Engineer: The site on this DUF1893 domain-containing protein from Oscillospiraceae mixes hydrophobic side chains with acidic and basic ones. A binder has to displace water from such a surface without leaving polar groups buried and unpaired.

The target sequence is: MNTILQTLKQEMIDRGYKCVAGKGEGVLFSSHKNGIAPLLDLYEAKLGGEGGLCICDRVFGKAAVFVAYLCGARDCYAFVASRPALDLAAELGMRLDCETEVPFIENRDKTGQCPIENSVMDCHTPEEALAAIRRRLAALRG

The starting design, a 69-residue minibinder, is: MKKLTKEQKQLFARFLLALYHLDAEEARRLIKKMKKDYKASGVLTPKDEKQGKFDKEYEKLLEEFEKSQ

This is the structural model for those sequences.
Amino acid sequence: MNTILQTLKQEMIDRGYKCVAGKGEGVLFSSHKNGIAPLLDLYEAKLGGEGGLCICDRVFGKAAVFVAYLCGARDCYAFVASRPALDLAAELGMRLDCETEVPFIENRDKTGQCPIENSVMDCHTPEEALAAIRRRLAALRG
Amino acid sequence: MKKLTKEQKQLFARFLLALYHLDAEEARRLIKKMKKDYKASGVLTPKDEKQGKFDKEYEKLLEEFEKSQ
Repeated sequence: MNTILQTLKQEMIDRGYKCVAGKGEGVLFSSHKNGIAPLLDLYEAKLGGEGGLCICDRVFGKAAVFVAYLCGARDCYAFVASRPALDLAAELGMRLDCETEVPFIENRDKTGQCPIENSVMDCHTPEEALAAIRRRLAALRG
Repeated sequence: MKKLTKEQKQLFARFLLALYHLDAEEARRLIKKMKKDYKASGVLTPKDEKQGKFDKEYEKLLEEFEKSQ
């Protein structure tokens, strides 16, 4: 894990953030929002255009990898990462480190996979995944 | 605190997933289970507990979650 990621991880721990992103200059973004929302907000902020963006989050599923890639991040860390997330990161050339790997991100009732994860399992591109995530979030808020 | 075992890391992962799902009741249940388990295993020593190390690393996550709701 690189020095920037180590700094961001420590910020996440020290401040209790759900997500922290930054570059060599330091922290550029932080959020306490749950789920995929911090990464969507980060994407809308357009902070990653010059490269070097790093992201720390608590939980990384396949959806998180797709959105992080769109944000311009290629070095990420999560406390929990799913096997599909790790596989996708490798396929996309993203370095994703984690404390703990899980087979998949469970839904709340532990009866299956998280709905956001389900929405992206068959996606092949980050752009396709973003659209699927947005549709699923709109449906869940209904 | 001492290094967590794989089983203890999985328990922490369950706690984080409960927060991810906005399941405050499960998160509160799991953090109590974590503290009991970490004390029993010796990962959280009496000195660590007096210094508030479990609170700083784990209970703070739940506090920030509850503030954000």

What kind of evidence do we have?

Analyst: All structures and binding outcomes here are computed, and none is measured. Each variant is compared with the baseline, meaning the best design so far. At first that is the starting design, which has no reliable predicted placement on the target.

Engineer: What does Gln10Thr, in the binder's first helix, do?

Analyst: It scores about level with the baseline and is not kept. Threonine is shorter than glutamine and branches near the backbone, but neither version is placed well enough to assign contacts.

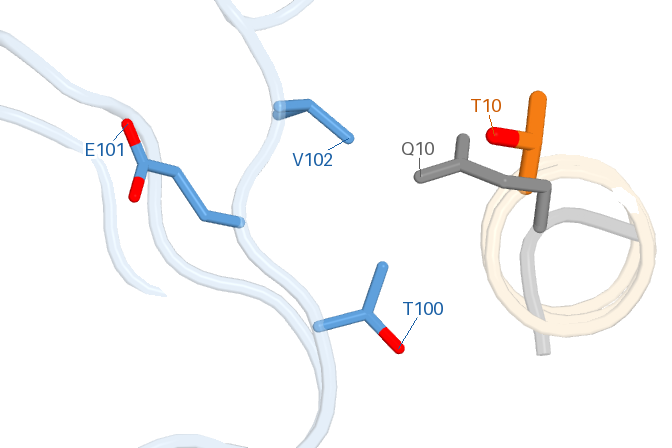
Gln10Thr is shown with target Thr100, Glu101 and Val102, with the old side chain gray, the new one orange and target residues blue. Here and below, any dashes link polar atoms that lie close in one sampled model; the text follows the consensus of the predictions, so the two can differ.

Engineer: And Gln69Asp, at the binder's C-terminus?

Analyst: Predicted affinity decreases, so Gln69 stays. The edit adds a negative charge to the tail, but with the binding geometry uncertain before and after, no contact explains the drop.

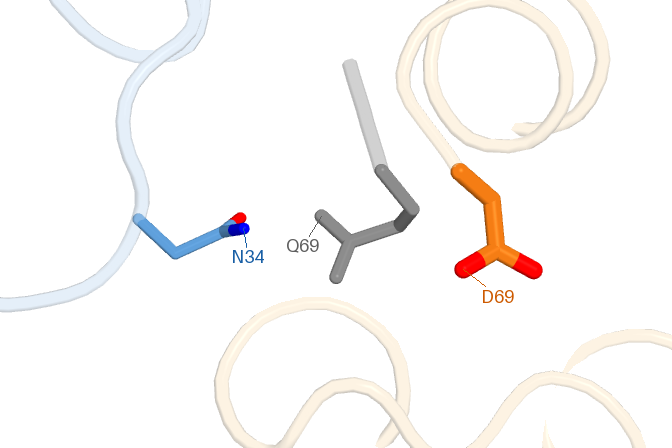
Gln69Asp is shown with target Asn34.

Engineer: How about Ala13Arg, in the first helix?

Analyst: That variant scores below the baseline. A methyl group becomes a long, charged side chain that needs much more room, though neither design docks clearly enough to show whether size or charge matters.

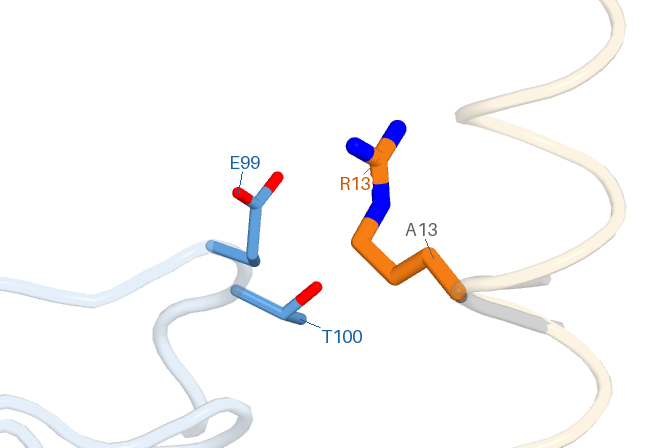
Ala13Arg appears with target Glu99 and Thr100, with the old binder overlaid on the new pose.

Engineer: What happens with Tyr20Lys, further along that helix?

Analyst: It is predicted to bind worse. A broad aromatic ring gives way to a flexible cation, and the placement remains unresolved, so I cannot name a lost interaction.

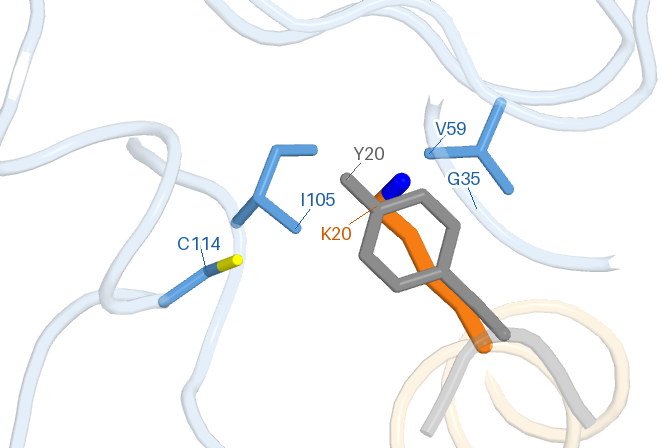
Tyr20Lys is drawn with target Gly35, Val59, Ile105 and Cys114.

Engineer: And Leu17Ala, one turn back?

Analyst: The edit is predicted to be damaging. Alanine offers less hydrophobic surface to bury, which is a possible cause, but there is no dependable complex to check that against.

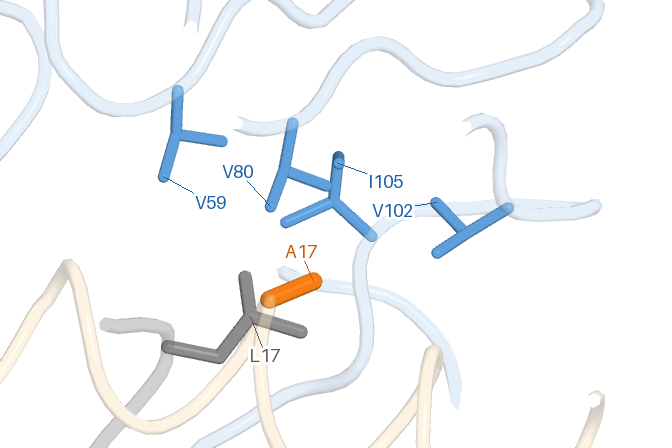
Leu17Ala is shown with target Val59, Val80, Val102 and Ile105.

Engineer: What about Asp23Ile, in the loop after the first helix?

Analyst: Predicted affinity is lower, and Asp23 stays. Isoleucine can neither pair with a charge nor cap a helix as aspartate can, but both placements are too uncertain to identify the cause.

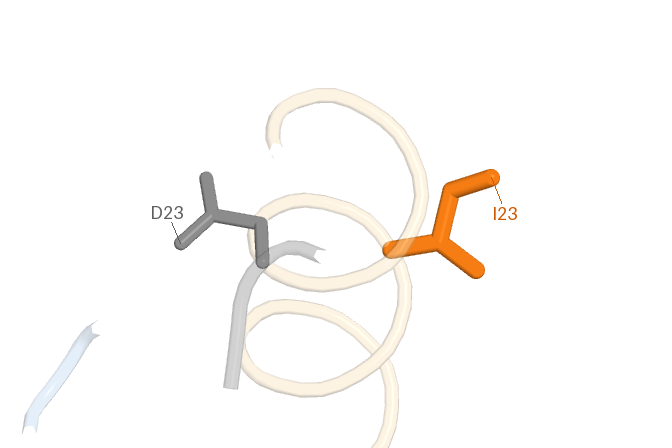
Asp23Ile is shown with the old binder overlaid on the new pose and no target residue near enough to draw.

Engineer: How does Leu61Gln, in the fourth helix, fare?

Analyst: It is predicted to be tolerated, with no real gain, so the starting design remains the baseline. Neither version has a settled position on the target, so this says little about what the residue would need in a formed interface.

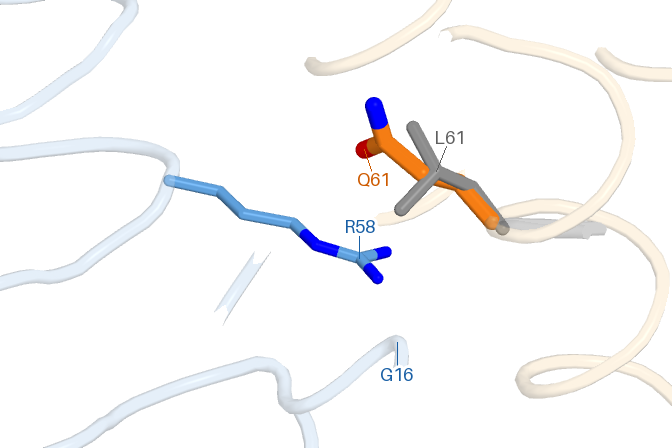
Leu61Gln appears with target Gly16 and Arg58.

Engineer: What does Phe12Lys do in the first helix?

Analyst: Predicted affinity increases greatly, and this variant becomes the baseline. The binder now takes up a well-defined position, with its Lys12 lying against target Phe79 and Glu99 and forming a salt bridge to Glu99. Lysine plausibly suits both neighbours, since its methylene chain can rest on an aromatic ring while its charged tip meets a carboxylate. Phenylalanine can supply only the nonpolar part.

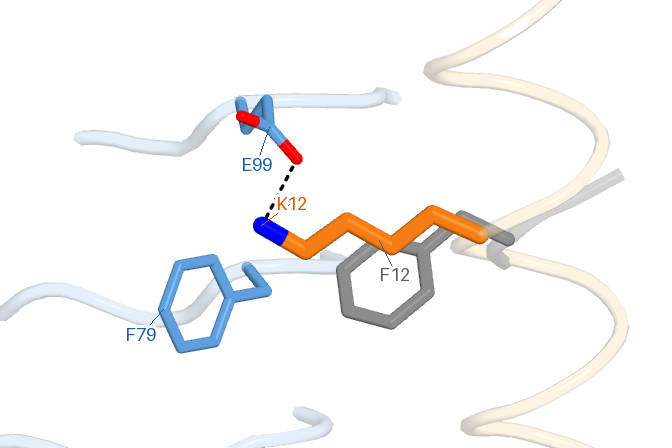
Phe12Lys is drawn with target Phe79 and Glu99.

Engineer: With Lys12 in place, what does Leu61Gln do?

Analyst: Now it scores below the baseline. Binder Leu61 touches target Gly16, Lys18 and Arg58. Glutamine stays against Arg58 and adds a hydrogen bond to it, but gives up Gly16 and Lys18. The new bond apparently does not repay the lost packing. An edit that looks neutral in a poorly placed binder can have a cost once the interface forms.

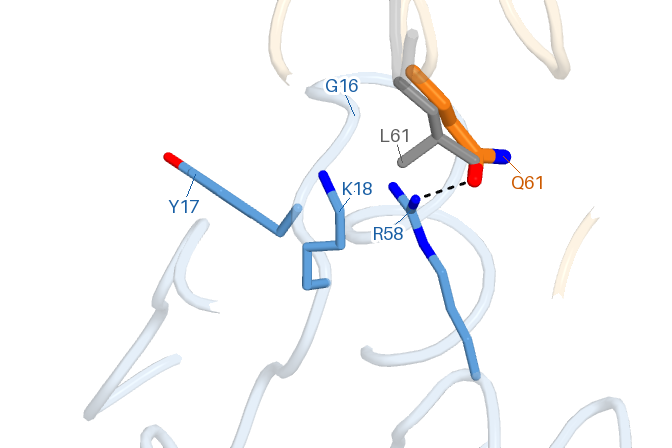
Leu61Gln is shown with target Gly16, Tyr17, Lys18 and Arg58.

Engineer: And Glu57Val, also in the fourth helix?

Analyst: It is predicted to bind far worse. Both side chains contact target Ile13, while binder Leu61 loses its contact with target Lys18 in the variant. That hardly explains so large a drop. Valine is a poorer helix former than glutamate and removes a charge, so a disturbed fourth helix is one possibility.

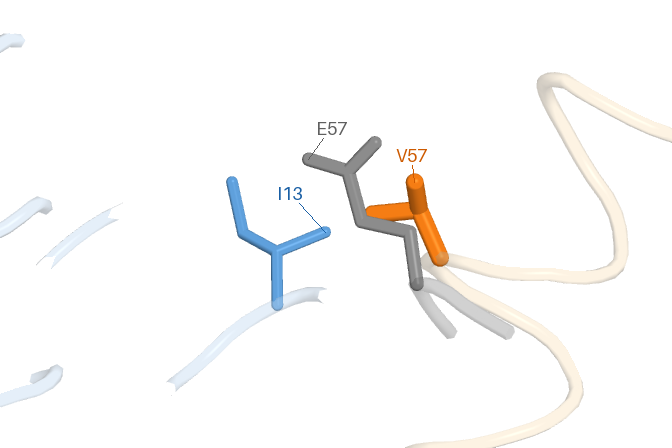
Glu57Val appears with target Ile13.

Engineer: What about Leu19Phe, in the first helix?

Analyst: Predicted affinity is much lower. Binder Leu19 only grazes target Lys18 and Asn34, yet with phenylalanine the binder no longer has a reliable placement. The larger, rigid ring may not fit at the interface or among the binder's own helices. Light contact with the target does not guarantee spare room.

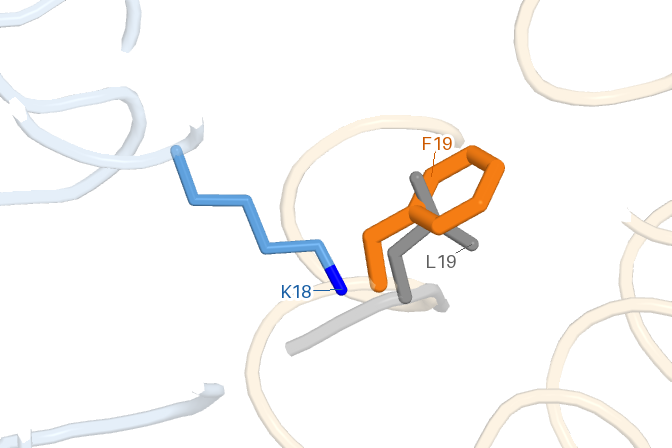
Leu19Phe is drawn with target Lys18.

Engineer: How does Lys12Tyr compare with the baseline?

Analyst: It scores below it, so Lys12 stays. Tyrosine keeps the contact with target Phe79 and hydrogen-bonds to target Arg58, but leaves Glu99. Binder Lys9 switches from packing against Glu99 to a salt bridge with it, which seems not to compensate for the pairing lost at position 12.

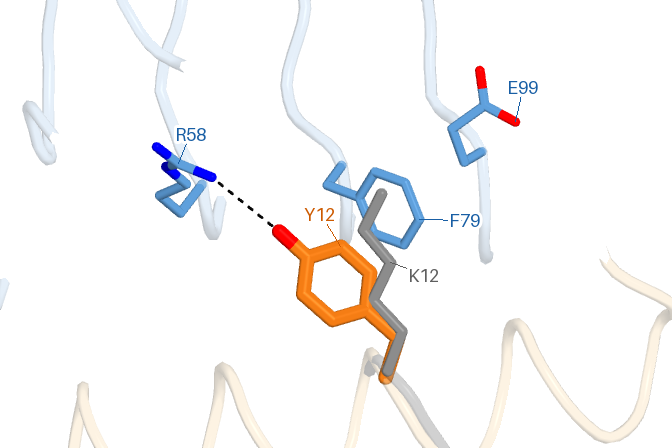
Lys12Tyr is shown with target Arg58, Phe79 and Glu99.

Engineer: And Leu17Ile, in the same helix?

Analyst: This edit is predicted to be advantageous and joins Lys12 in the baseline. Leucine contacts target Val59 and Ile105, whereas isoleucine keeps only Val59, and binder Tyr20 also loses Ile105. Elsewhere, binder Ala13 gains contact with target Val80, and binder Glu26 forms a salt bridge to target Lys110. I infer that different branching lets the binder settle more favorably, while preserving the hydrophobic bulk that alanine lacks.

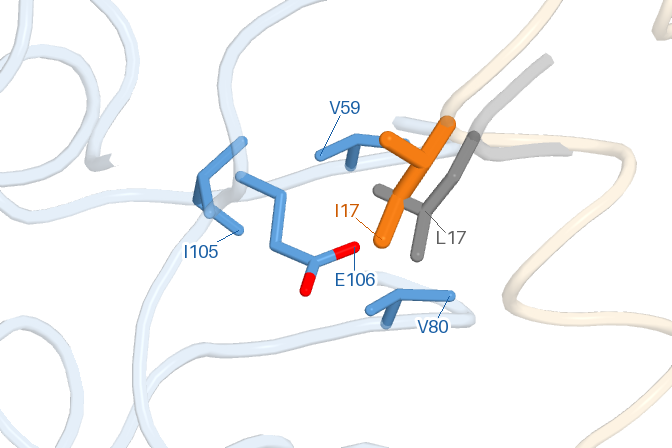
Leu17Ile appears with target Val59, Val80, Ile105 and Glu106.

Engineer: With Ile17 present, what does Lys12Tyr do?

Analyst: Predicted affinity decreases again. Tyrosine makes the same trade, keeping target Phe79 and exchanging Glu99 for a hydrogen bond to Arg58. Binder Lys9 bridges to Glu99 and binder Lys60 reaches target Asp14 and Gly16, but binder Ile17 loses target Val59. Lysine comes out ahead in both backgrounds, which supports a preference for positive charge here.

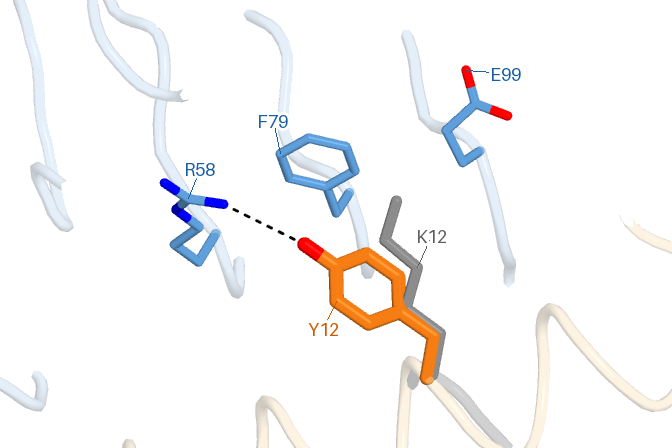
Lys12Tyr is drawn with target Arg58, Phe79 and Glu99.

Engineer: What happens with Phe65Val, in the fourth helix?

Analyst: The variant is predicted to bind better and becomes the baseline. Phenylalanine rests against target Asn34, while valine only brushes target Lys18 and Asn34. No added packing accounts for the gain. Perhaps a bulky ring is awkward beside these polar side chains, and a smaller residue leaves them better access to water.

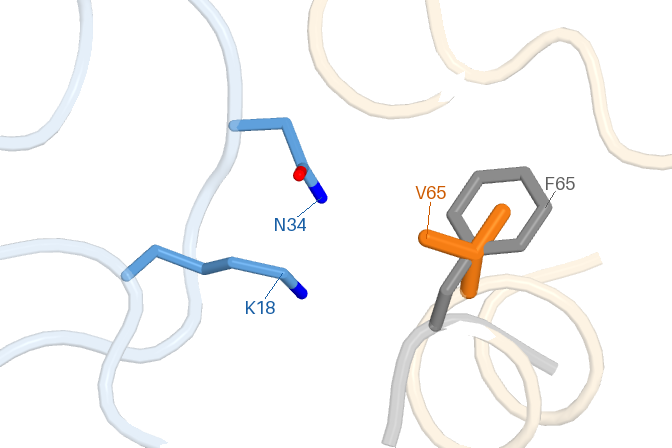
Phe65Val is shown with target Lys18 and Asn34.

Engineer: How about His21Asn, at the end of the first helix?

Analyst: Predicted affinity is essentially unchanged, and His21 stays. Both residues hydrogen-bond to the backbone of target Glu106 and lie against Asn107 and Arg108, though only histidine reaches Cys114. In the variant, binder Ile17 moves from target Val59 to Val80, binder Tyr20 regains target Ile105, and binder Leu61 loses target Gly16. The preserved hydrogen bond may explain the tolerance, with the packing changes roughly cancelling.

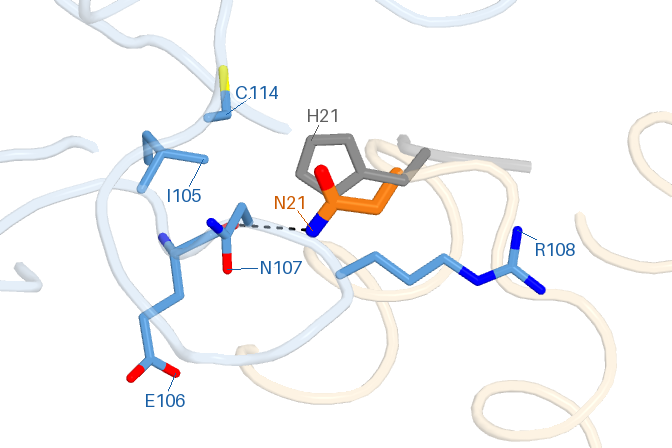
His21Asn appears with target Ile105, Glu106, Asn107, Arg108 and Cys114.

Engineer: And Tyr20Lys on this baseline?

Analyst: It is predicted to be severely damaging. Binder Tyr20 covers target Gly35 and Val59, and with lysine the complex loses its defined arrangement. Glycine exposes a flat stretch of backbone and valine is nonpolar, so this patch probably suits a ring and offers a charge little in return. The direction agrees with the same edit in the starting design.

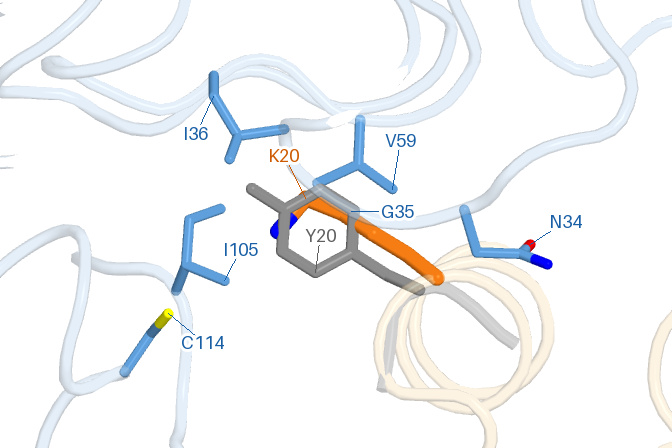
Tyr20Lys is overlaid on the earlier design's pose, with target Asn34, Gly35, Ile36, Val59, Ile105 and Cys114.

Engineer: Which design is best overall?

Analyst: The one carrying Phe12Lys, Leu17Ile and Phe65Val. It scores far above the starting design, and its interface is predicted with confidence.

Its sequence is: MKKLTKEQKQLKARFLIALYHLDAEEARRLIKKMKKDYKASGVLTPKDEKQGKFDKEYEKLLEEVEKSQ

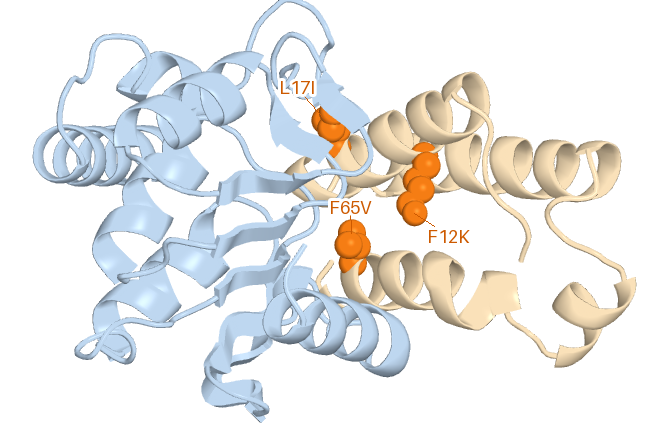
The final complex shows the target in pale blue and the binder in pale orange, with side chains that differ from the start as orange spheres.

Engineer: So what does this target want from a binder?

Analyst: The predictions favor an interface carried mainly by the binder's first helix. They favor lysine at position 12 to meet target Phe79 and Glu99, isoleucine at 17 against Val59, and tyrosine's ring at 20 over Gly35 and Val59. Position 21 accepts histidine or asparagine, either of which bonds to the backbone of target Glu106. Binder Ala13 and Leu16 add packing around target Val80.

In the fourth helix, the predictions favor glutamate at 57, hydrophobic leucine at 61, and the smaller valine over phenylalanine at 65. Binder Asp23 and Glu26 pair with target Arg108 and Lys110, respectively. Binder Arg14 and Arg29 also lie near that lysine and may repel it, though no variant tests this.

The predictions argue against aromatic residues at 12, a bulky ring at 19, lysine at 20 and valine at 57. They also warn against giving up packing or a salt bridge for a hydrogen bond to target Arg58, a trade that lowers predicted affinity at both 12 and 61.